User: The target is a LUD domain-containing protein, possibly just one domain of it: MENLKKVYEKHGFELICIPNKEEALRVAMSFVKPQMRIGFGGSTSVKEIGLYEYVTSRKDITLFNQYESGISMEENVERRRQGLLVDLYICSTNALSKNGELINADGSGNRVAAQMFGPKKVLIIAGKNKLVETIEDGFKRIREVAAPKNLERMNNVAKSMGKVPRYTLETIGQKFSYITGDEVGRTSIILVDEDLGF

The starting binder is a nanobody: QVQLVESGGGLVQAGGSLRLSCTASGRVSSIIAAAWFRQAPGKEREFLATVIAKNDITYYMDSVKGRFTISRDKGKNTVYLQMDSLKPEDTAVYYCTAAFKGGTRNDYWGQGTQVTVSS

Backbone model:
């Protein structure tokens, strides 16, 4: 863990290693400041630590929450677009390499775009299950673990709405990224010594 | 439209205690997280404490940690702030906020409840 922190720092990332979900939430809360504009990328990990709930309860910030029930598709898309120009973008990553690299696949693309450019600050929540050896292993993890589980989730959502699933393993995530560095101070990663998300 | 109504404020001597309540009206969905804020005369509104409903994890700003306790009633859409060891600098209007199932929140600040701590 200490060596991994130094590897990430060489790439301009802050890596914060935390033992459990409760401490991860406590640290993540410190990133939220009054009057911030805040956006989300889709993340089971963010919800699992309770950060989604916390941020949603903070009325002193402007929140672009595309996951709110009852909003139109047009409003959903607009909130995702606004999330690219915020003070703080909160998301996860599909994989973290031991060489200080972030590997992701995205459907609509707003999460990978926000990680690359736009938001002034990016906060990433990740469980230890996201650690891989190399970039190639990161894409393998996406193909073999993350994409199938996300497809299963989307099929369940479609079924609950009485609709036919519209995604396949090939189409569930077609916008890929790997990021090998960022400017110092922009990206912080909370790596939890527990499994989070998929 | 959900409205949050704060109550339980009053005048208390330094070192005393008060318990504030926050009750949601209108929408009846479950609270998933709640927070308390306060605003002293001439100052900006400040965040004090939060509780996350699913695991009751709490977080407190240093100015109130150890003296204030946030809690909620699982059977009702009610949130509490127990304030102990009150100081004159705690004098303010106190406000609550909440997030509800489905990710909705009330964007309006209520009138709050006045707490006055005399020396």

How does it sit on the target?

Advisor: Numbering each chain sequentially, the binder's CDR1 and CDR2 rest against target helices, around E22, L25, M29, E53 and Y54. CDR3 runs past the target's T56 and S57 and hydrogen bonds to loops at R58, K59, I61 and S69. Framework residues F37, F47 and W109 add packing. These structures are computed rather than measured, as is every verdict on whether an edit strengthens, weakens or preserves binding.

User: In CDR3, G103 only grazes the target's Y52, T56, N65 and E68. Does G to S at position 103 improve recognition of the target?

Advisor: No, predicted recognition worsens. The serine packs against the target's Y52 and hydrogen bonds to it, so the contacts don't explain the loss. The loop may need a backbone shape that comes more easily to glycine.

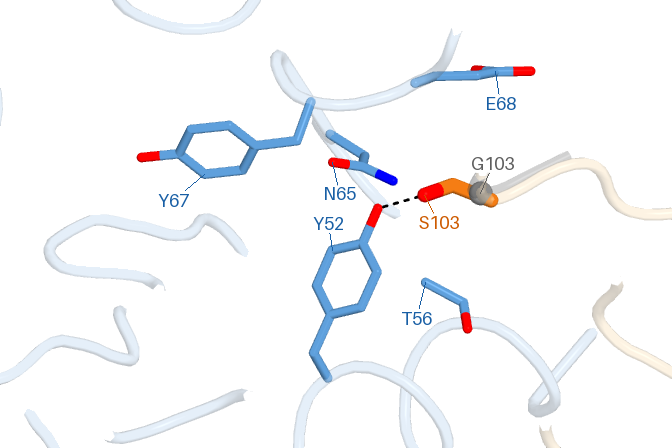
G to S at position 103, with the old side chain gray, the new one orange, and target residues including Y52, T56, N65 and E68 blue. Throughout, dashed lines are the polar contacts of just the one model drawn; some don't hold up in repeat predictions, and the text doesn't count them.

User: A99, also in CDR3, packs against the target's T56 and S57. Is A to E at position 99 harmful or helpful?

Advisor: Very harmful, the prediction suggests. The variant has no reliable pose, so its contacts can't be read. Glutamate may be too long for a spot where a methyl group meets the helix, and its charge could clash with the target's E53.

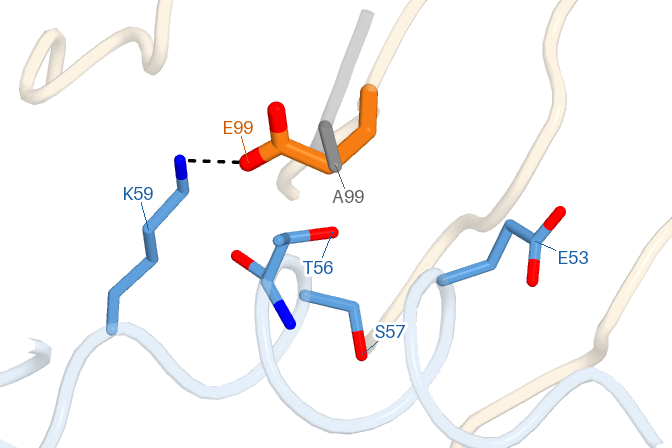
A to E at position 99, with target residues E53, T56, S57 and K59.

User: T50 in CDR2 lies against the target's M29 and Y54. With T to I at position 50, is the variant worse at binding than the current lead?

Advisor: No, it is predicted to be about equivalent. Isoleucine keeps the contact with Y54 but not M29, and the pose shifts. The binder's E44 gains a hydrogen bond to the target's Q35, for example, while its F47 trades the target's Y54 for D60. Gains and losses may cancel, and T50 stays.

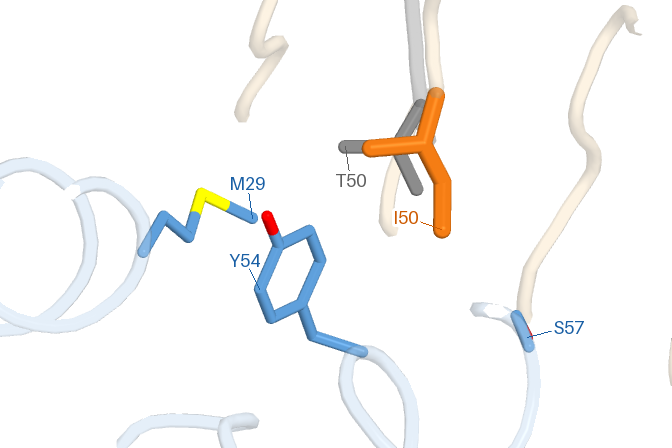
T to I at position 50, with target residues M29, Y54 and S57.

User: Back to G103 and its faint contacts with the target's Y52, T56, N65 and E68. Could G to F at position 103 give a tighter hold?

Advisor: No, the modelled hold is much looser. The ring merely brushes the target's E68. It seems to find no pocket, while costing the loop its glycine flexibility.

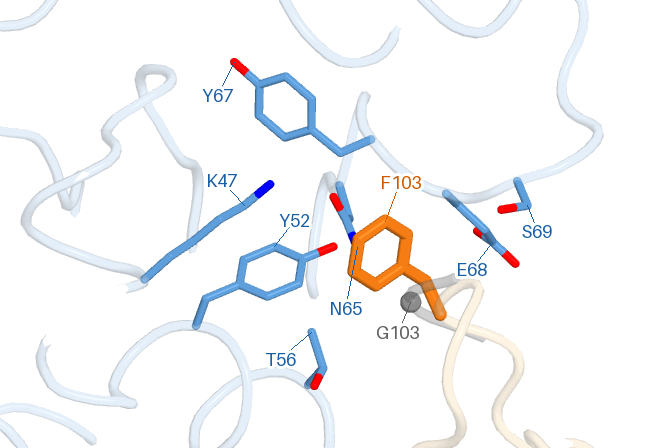
G to F at position 103, with target residues including Y52, T56, N65 and E68.

User: Might A to L at position 99, replacing the methyl against the target's T56 and S57, be expected to weaken binding?

Advisor: Yes, far poorer binding is expected. Leucine packs against the target's E53 and T56, but the binder's K54 loses its salt bridge to E53, and its G102 loses the backbone-to-backbone hydrogen bond with the target's S69. Since both charged and nonpolar replacements fare badly, size is the likely problem.

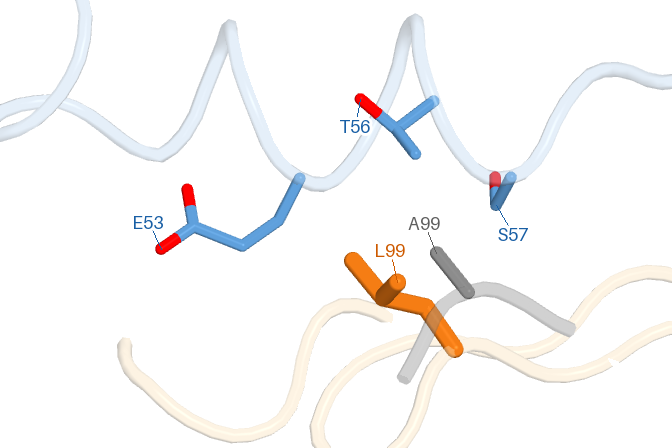
A to L at position 99, with target residues E53, T56 and S57.

User: T97 in CDR3 hydrogen bonds to the backbone of the target's S57 and packs against its K59. Does T to V at position 97 improve recognition?

Advisor: No, predicted recognition falls sharply, and no dependable pose emerges. Valine has nearly the shape of threonine but lacks the hydroxyl, which suggests that the hydrogen bond matters greatly.

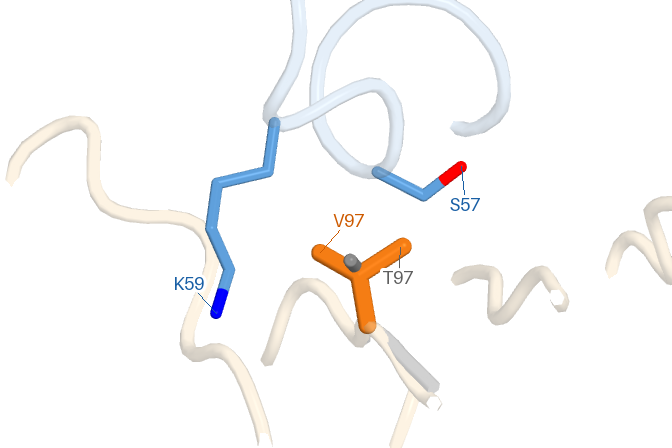
T to V at position 97, with the variant laid onto the earlier design's pose beside target residues S57 and K59.

User: A35 in CDR1 is only just in contact with the target's S57. Is A to S at position 35 harmful or helpful?

Advisor: Helpful, according to the prediction, so this variant becomes the current lead. The serine hydrogen bonds to the target's S57. It probably succeeds by supplying a polar partner while adding very little bulk.

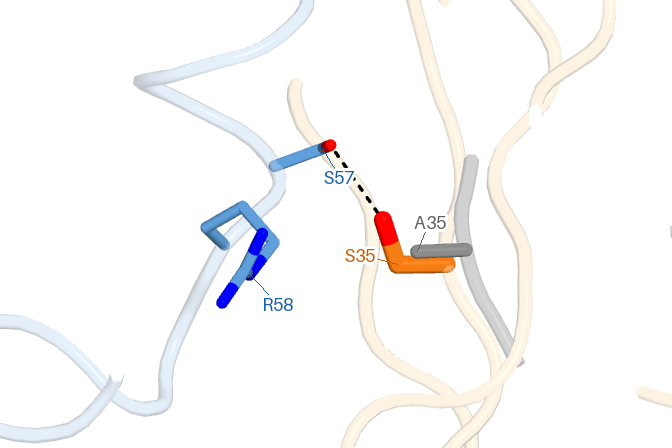
A to S at position 35, with target residues S57 and R58.

User: N106 in CDR3 bonds through its backbone to the target's K59. Does N to K at position 106 leave the variant worse at binding than the current lead?

Advisor: Yes, it is predicted to be worse. The backbone bond survives and the binder's R105 gains packing against the target's L63, but the binder's T104 comes away from the target's E68. Another positive charge near K59 may be unwelcome.

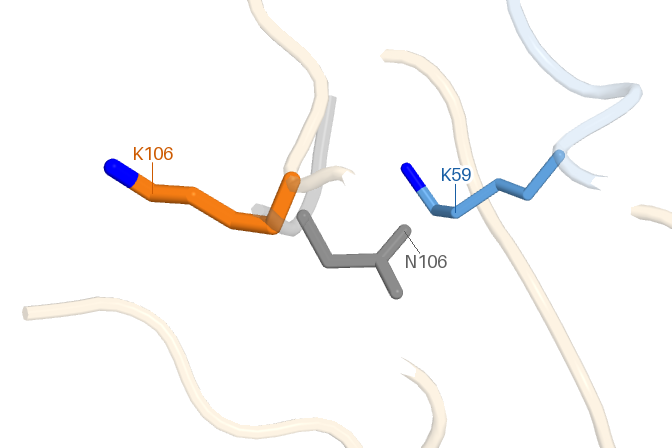
N to K at position 106, with target residue K59.

User: The backbone of G102 in CDR3 hydrogen bonds to the target's S69. Could G to P at position 102 tighten the hold?

Advisor: No, a far looser hold is predicted. Proline loses those bonds and only skims the target's Y52. Despite some new packing elsewhere, the binder's T97 also loses its contacts with the target's S57 and K59. Proline has no backbone NH and restricts the chain's shape, either of which could disturb this loop.

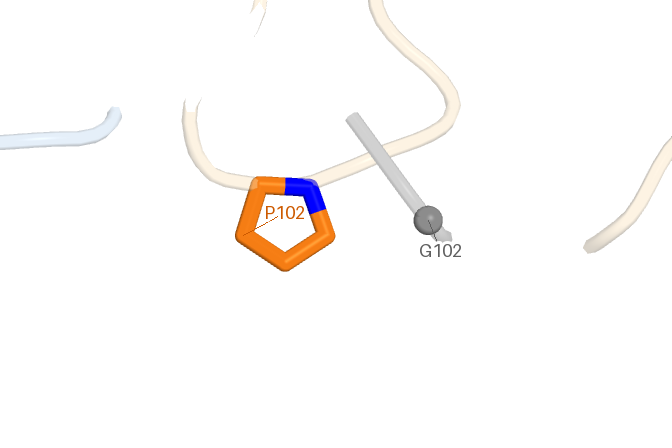
G to P at position 102, with the old binder laid onto the new pose and no target residue near enough to draw.

User: A33 in CDR1 rests against the target's E53. Might A to G at position 33 be expected to give poorer binding?

Advisor: No, binding should be similar in the model. Glycine makes only faint contact with the target's E53 and S57, and the binder's R105 no longer sits close to the like-charged target K59. The methyl seems to contribute little, or its loss is offset. The current lead keeps A33.

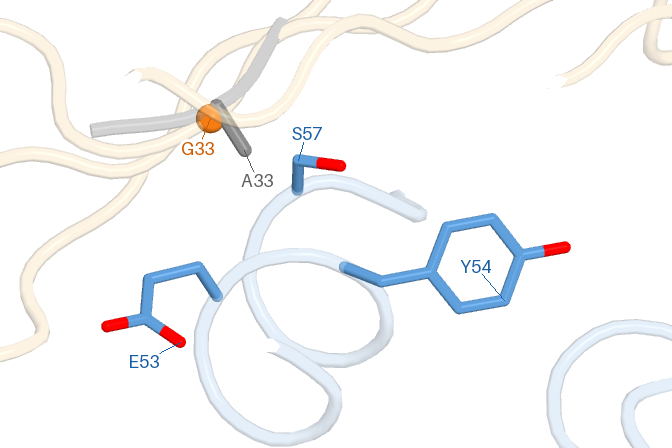
A to G at position 33, with target residues E53, Y54 and S57.

User: Does G to L at position 103, where glycine lightly meets the target's Y52, T56, N65 and E68, improve recognition?

Advisor: No, predicted recognition is much worse. Leucine hardly reaches the target's E68. The binder's T104 gains contacts with the target's T56 and E68, but its R105 lets go of T56, and its G102 loses a bond to the target's S69. All the replacements tried here do worse, the bulky ones most, which suggests a turn with little room for a side chain.

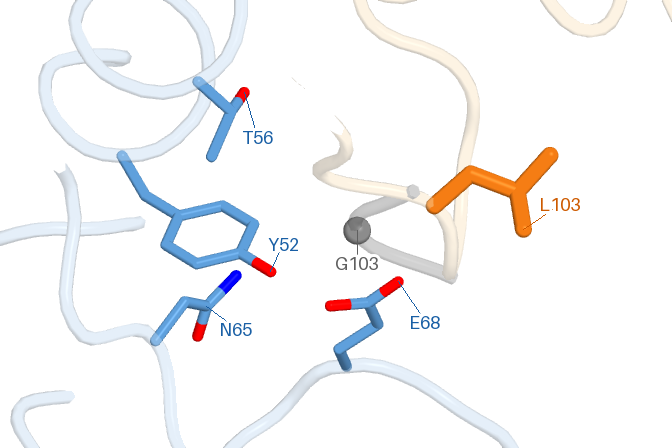
G to L at position 103, with target residues Y52, T56, N65 and E68.

User: Returning to N106 and its backbone bond to the target's K59, is N to R at position 106 harmful or helpful?

Advisor: Harmful, by the prediction. The bond fades to a marginal contact, and the binder's T104 again leaves the target's E68. As with lysine, a long, positive side chain seems ill suited here, though length and charge can't be separated.

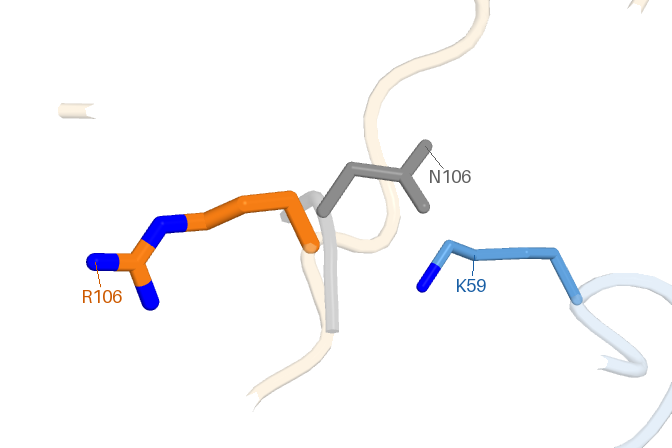
N to R at position 106, with target residue K59.

User: The binder's Y59, in CDR2, packs against the target's M29. With Y to L at position 59, is the variant worse at binding than the current lead?

Advisor: No, it is predicted to be better, and it becomes the current lead. Leucine nestles against the target's L25, R26, M29 and Y54. A compact, branched side chain probably fits this largely nonpolar patch between helices better than a flat ring does.

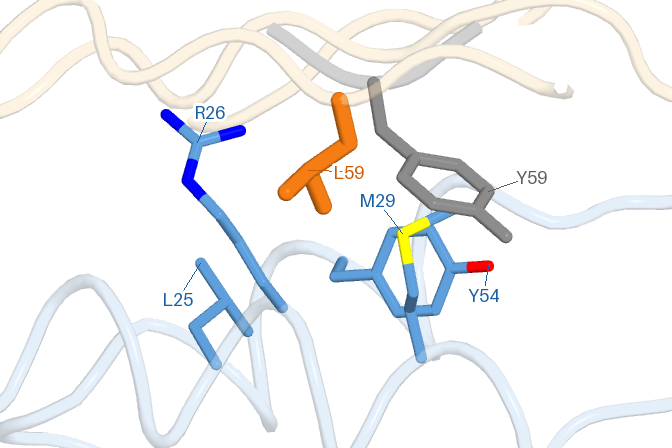
Y to L at position 59, with target residues L25, R26, M29 and Y54.

User: The binder's S35 hydrogen bonds to the target's S57. With L59 now in place, could S to A at position 35 give a tighter hold?

Advisor: No, the computed hold is much looser. Alanine scarcely contacts S57. The binder's N106 and D107 also lose their backbone bonds to the target's K59, although Y108 gains one. This reversal suggests that the hydroxyl still matters alongside L59, perhaps by helping to seat CDR3.

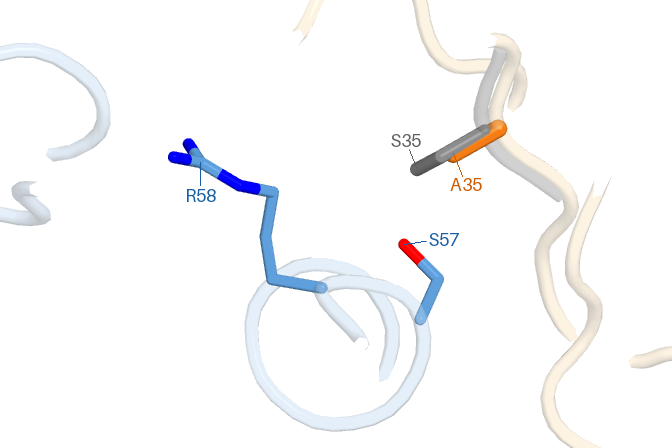
S to A at position 35, with target residues S57 and R58.

User: The binder's I57, in CDR2, packs against the target's E22. Might I to Y at position 57 be expected to weaken binding?

Advisor: Yes, much poorer binding is expected. No trustworthy pose is found, so contacts offer no explanation. The ring may be too bulky beside that helix.

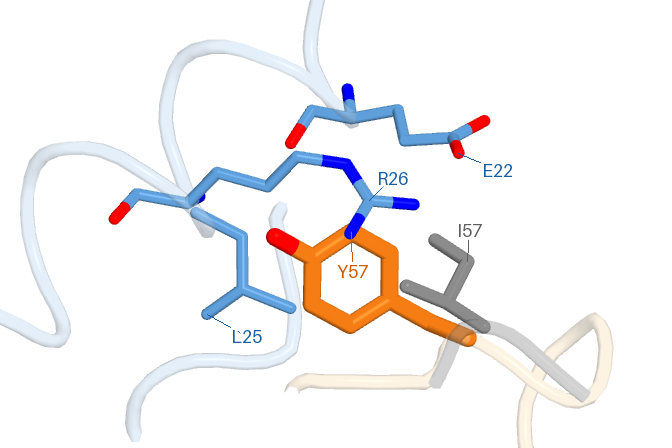
I to Y at position 57, with the variant laid onto the earlier design's pose beside target residues E22, L25 and R26.

User: D107 in CDR3 makes a backbone hydrogen bond to the target's K59. Does D to S at position 107 improve recognition?

Advisor: No, predicted recognition is essentially unaffected. Serine makes the same backbone bond, so the acidic side chain appears dispensable. The current lead keeps D107.

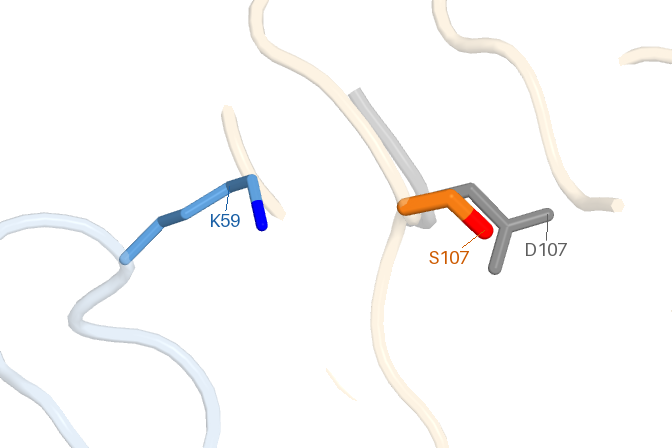
D to S at position 107, with target residue K59.

User: Which design comes out best overall?

Advisor: The one carrying A to S at position 35 and Y to L at position 59. It has a confidently modelled interface and is predicted to bind far better than the starting design.

Its sequence is: QVQLVESGGGLVQAGGSLRLSCTASGRVSSIIAASWFRQAPGKEREFLATVIAKNDITLYMDSVKGRFTISRDKGKNTVYLQMDSLKPEDTAVYYCTAAFKGGTRNDYWGQGTQVTVSS

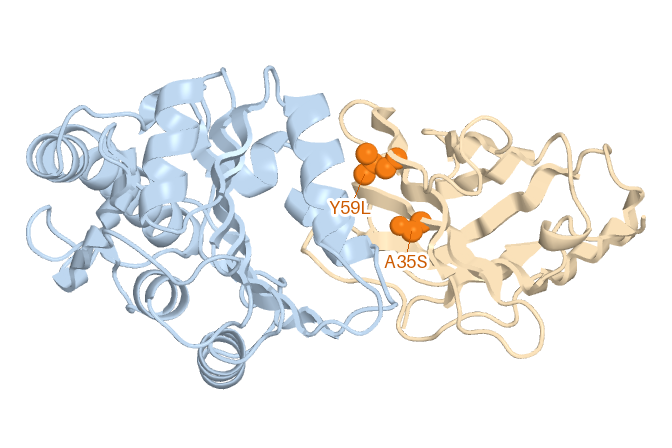
The whole final complex, with the target pale blue, the binder pale orange, and the side chains that differ from the start as orange spheres.

User: What does this target want from a binder?

Advisor: The predictions favor small hydroxyl side chains around the target's S57, namely serine at binder position 35 and threonine at 97. They also favor leucine over tyrosine at binder position 59, against the target's L25, R26, M29 and Y54, with isoleucine kept at binder position 57.

In CDR3, they favor alanine at 99 against the target helix, and glycine at 102 and 103, where the loop bonds to the target's S69. The target's K59 is held largely by binder backbone at 106 and 107, with asparagine preferred at 106. Binder positions 33, 50 and 107 tolerate the edits tried, without gain.

The things to avoid are removing the hydroxyls at binder positions 35 and 97, adding bulk at 57, 99 or 103, placing proline at 102, and putting a long, positive side chain at 106.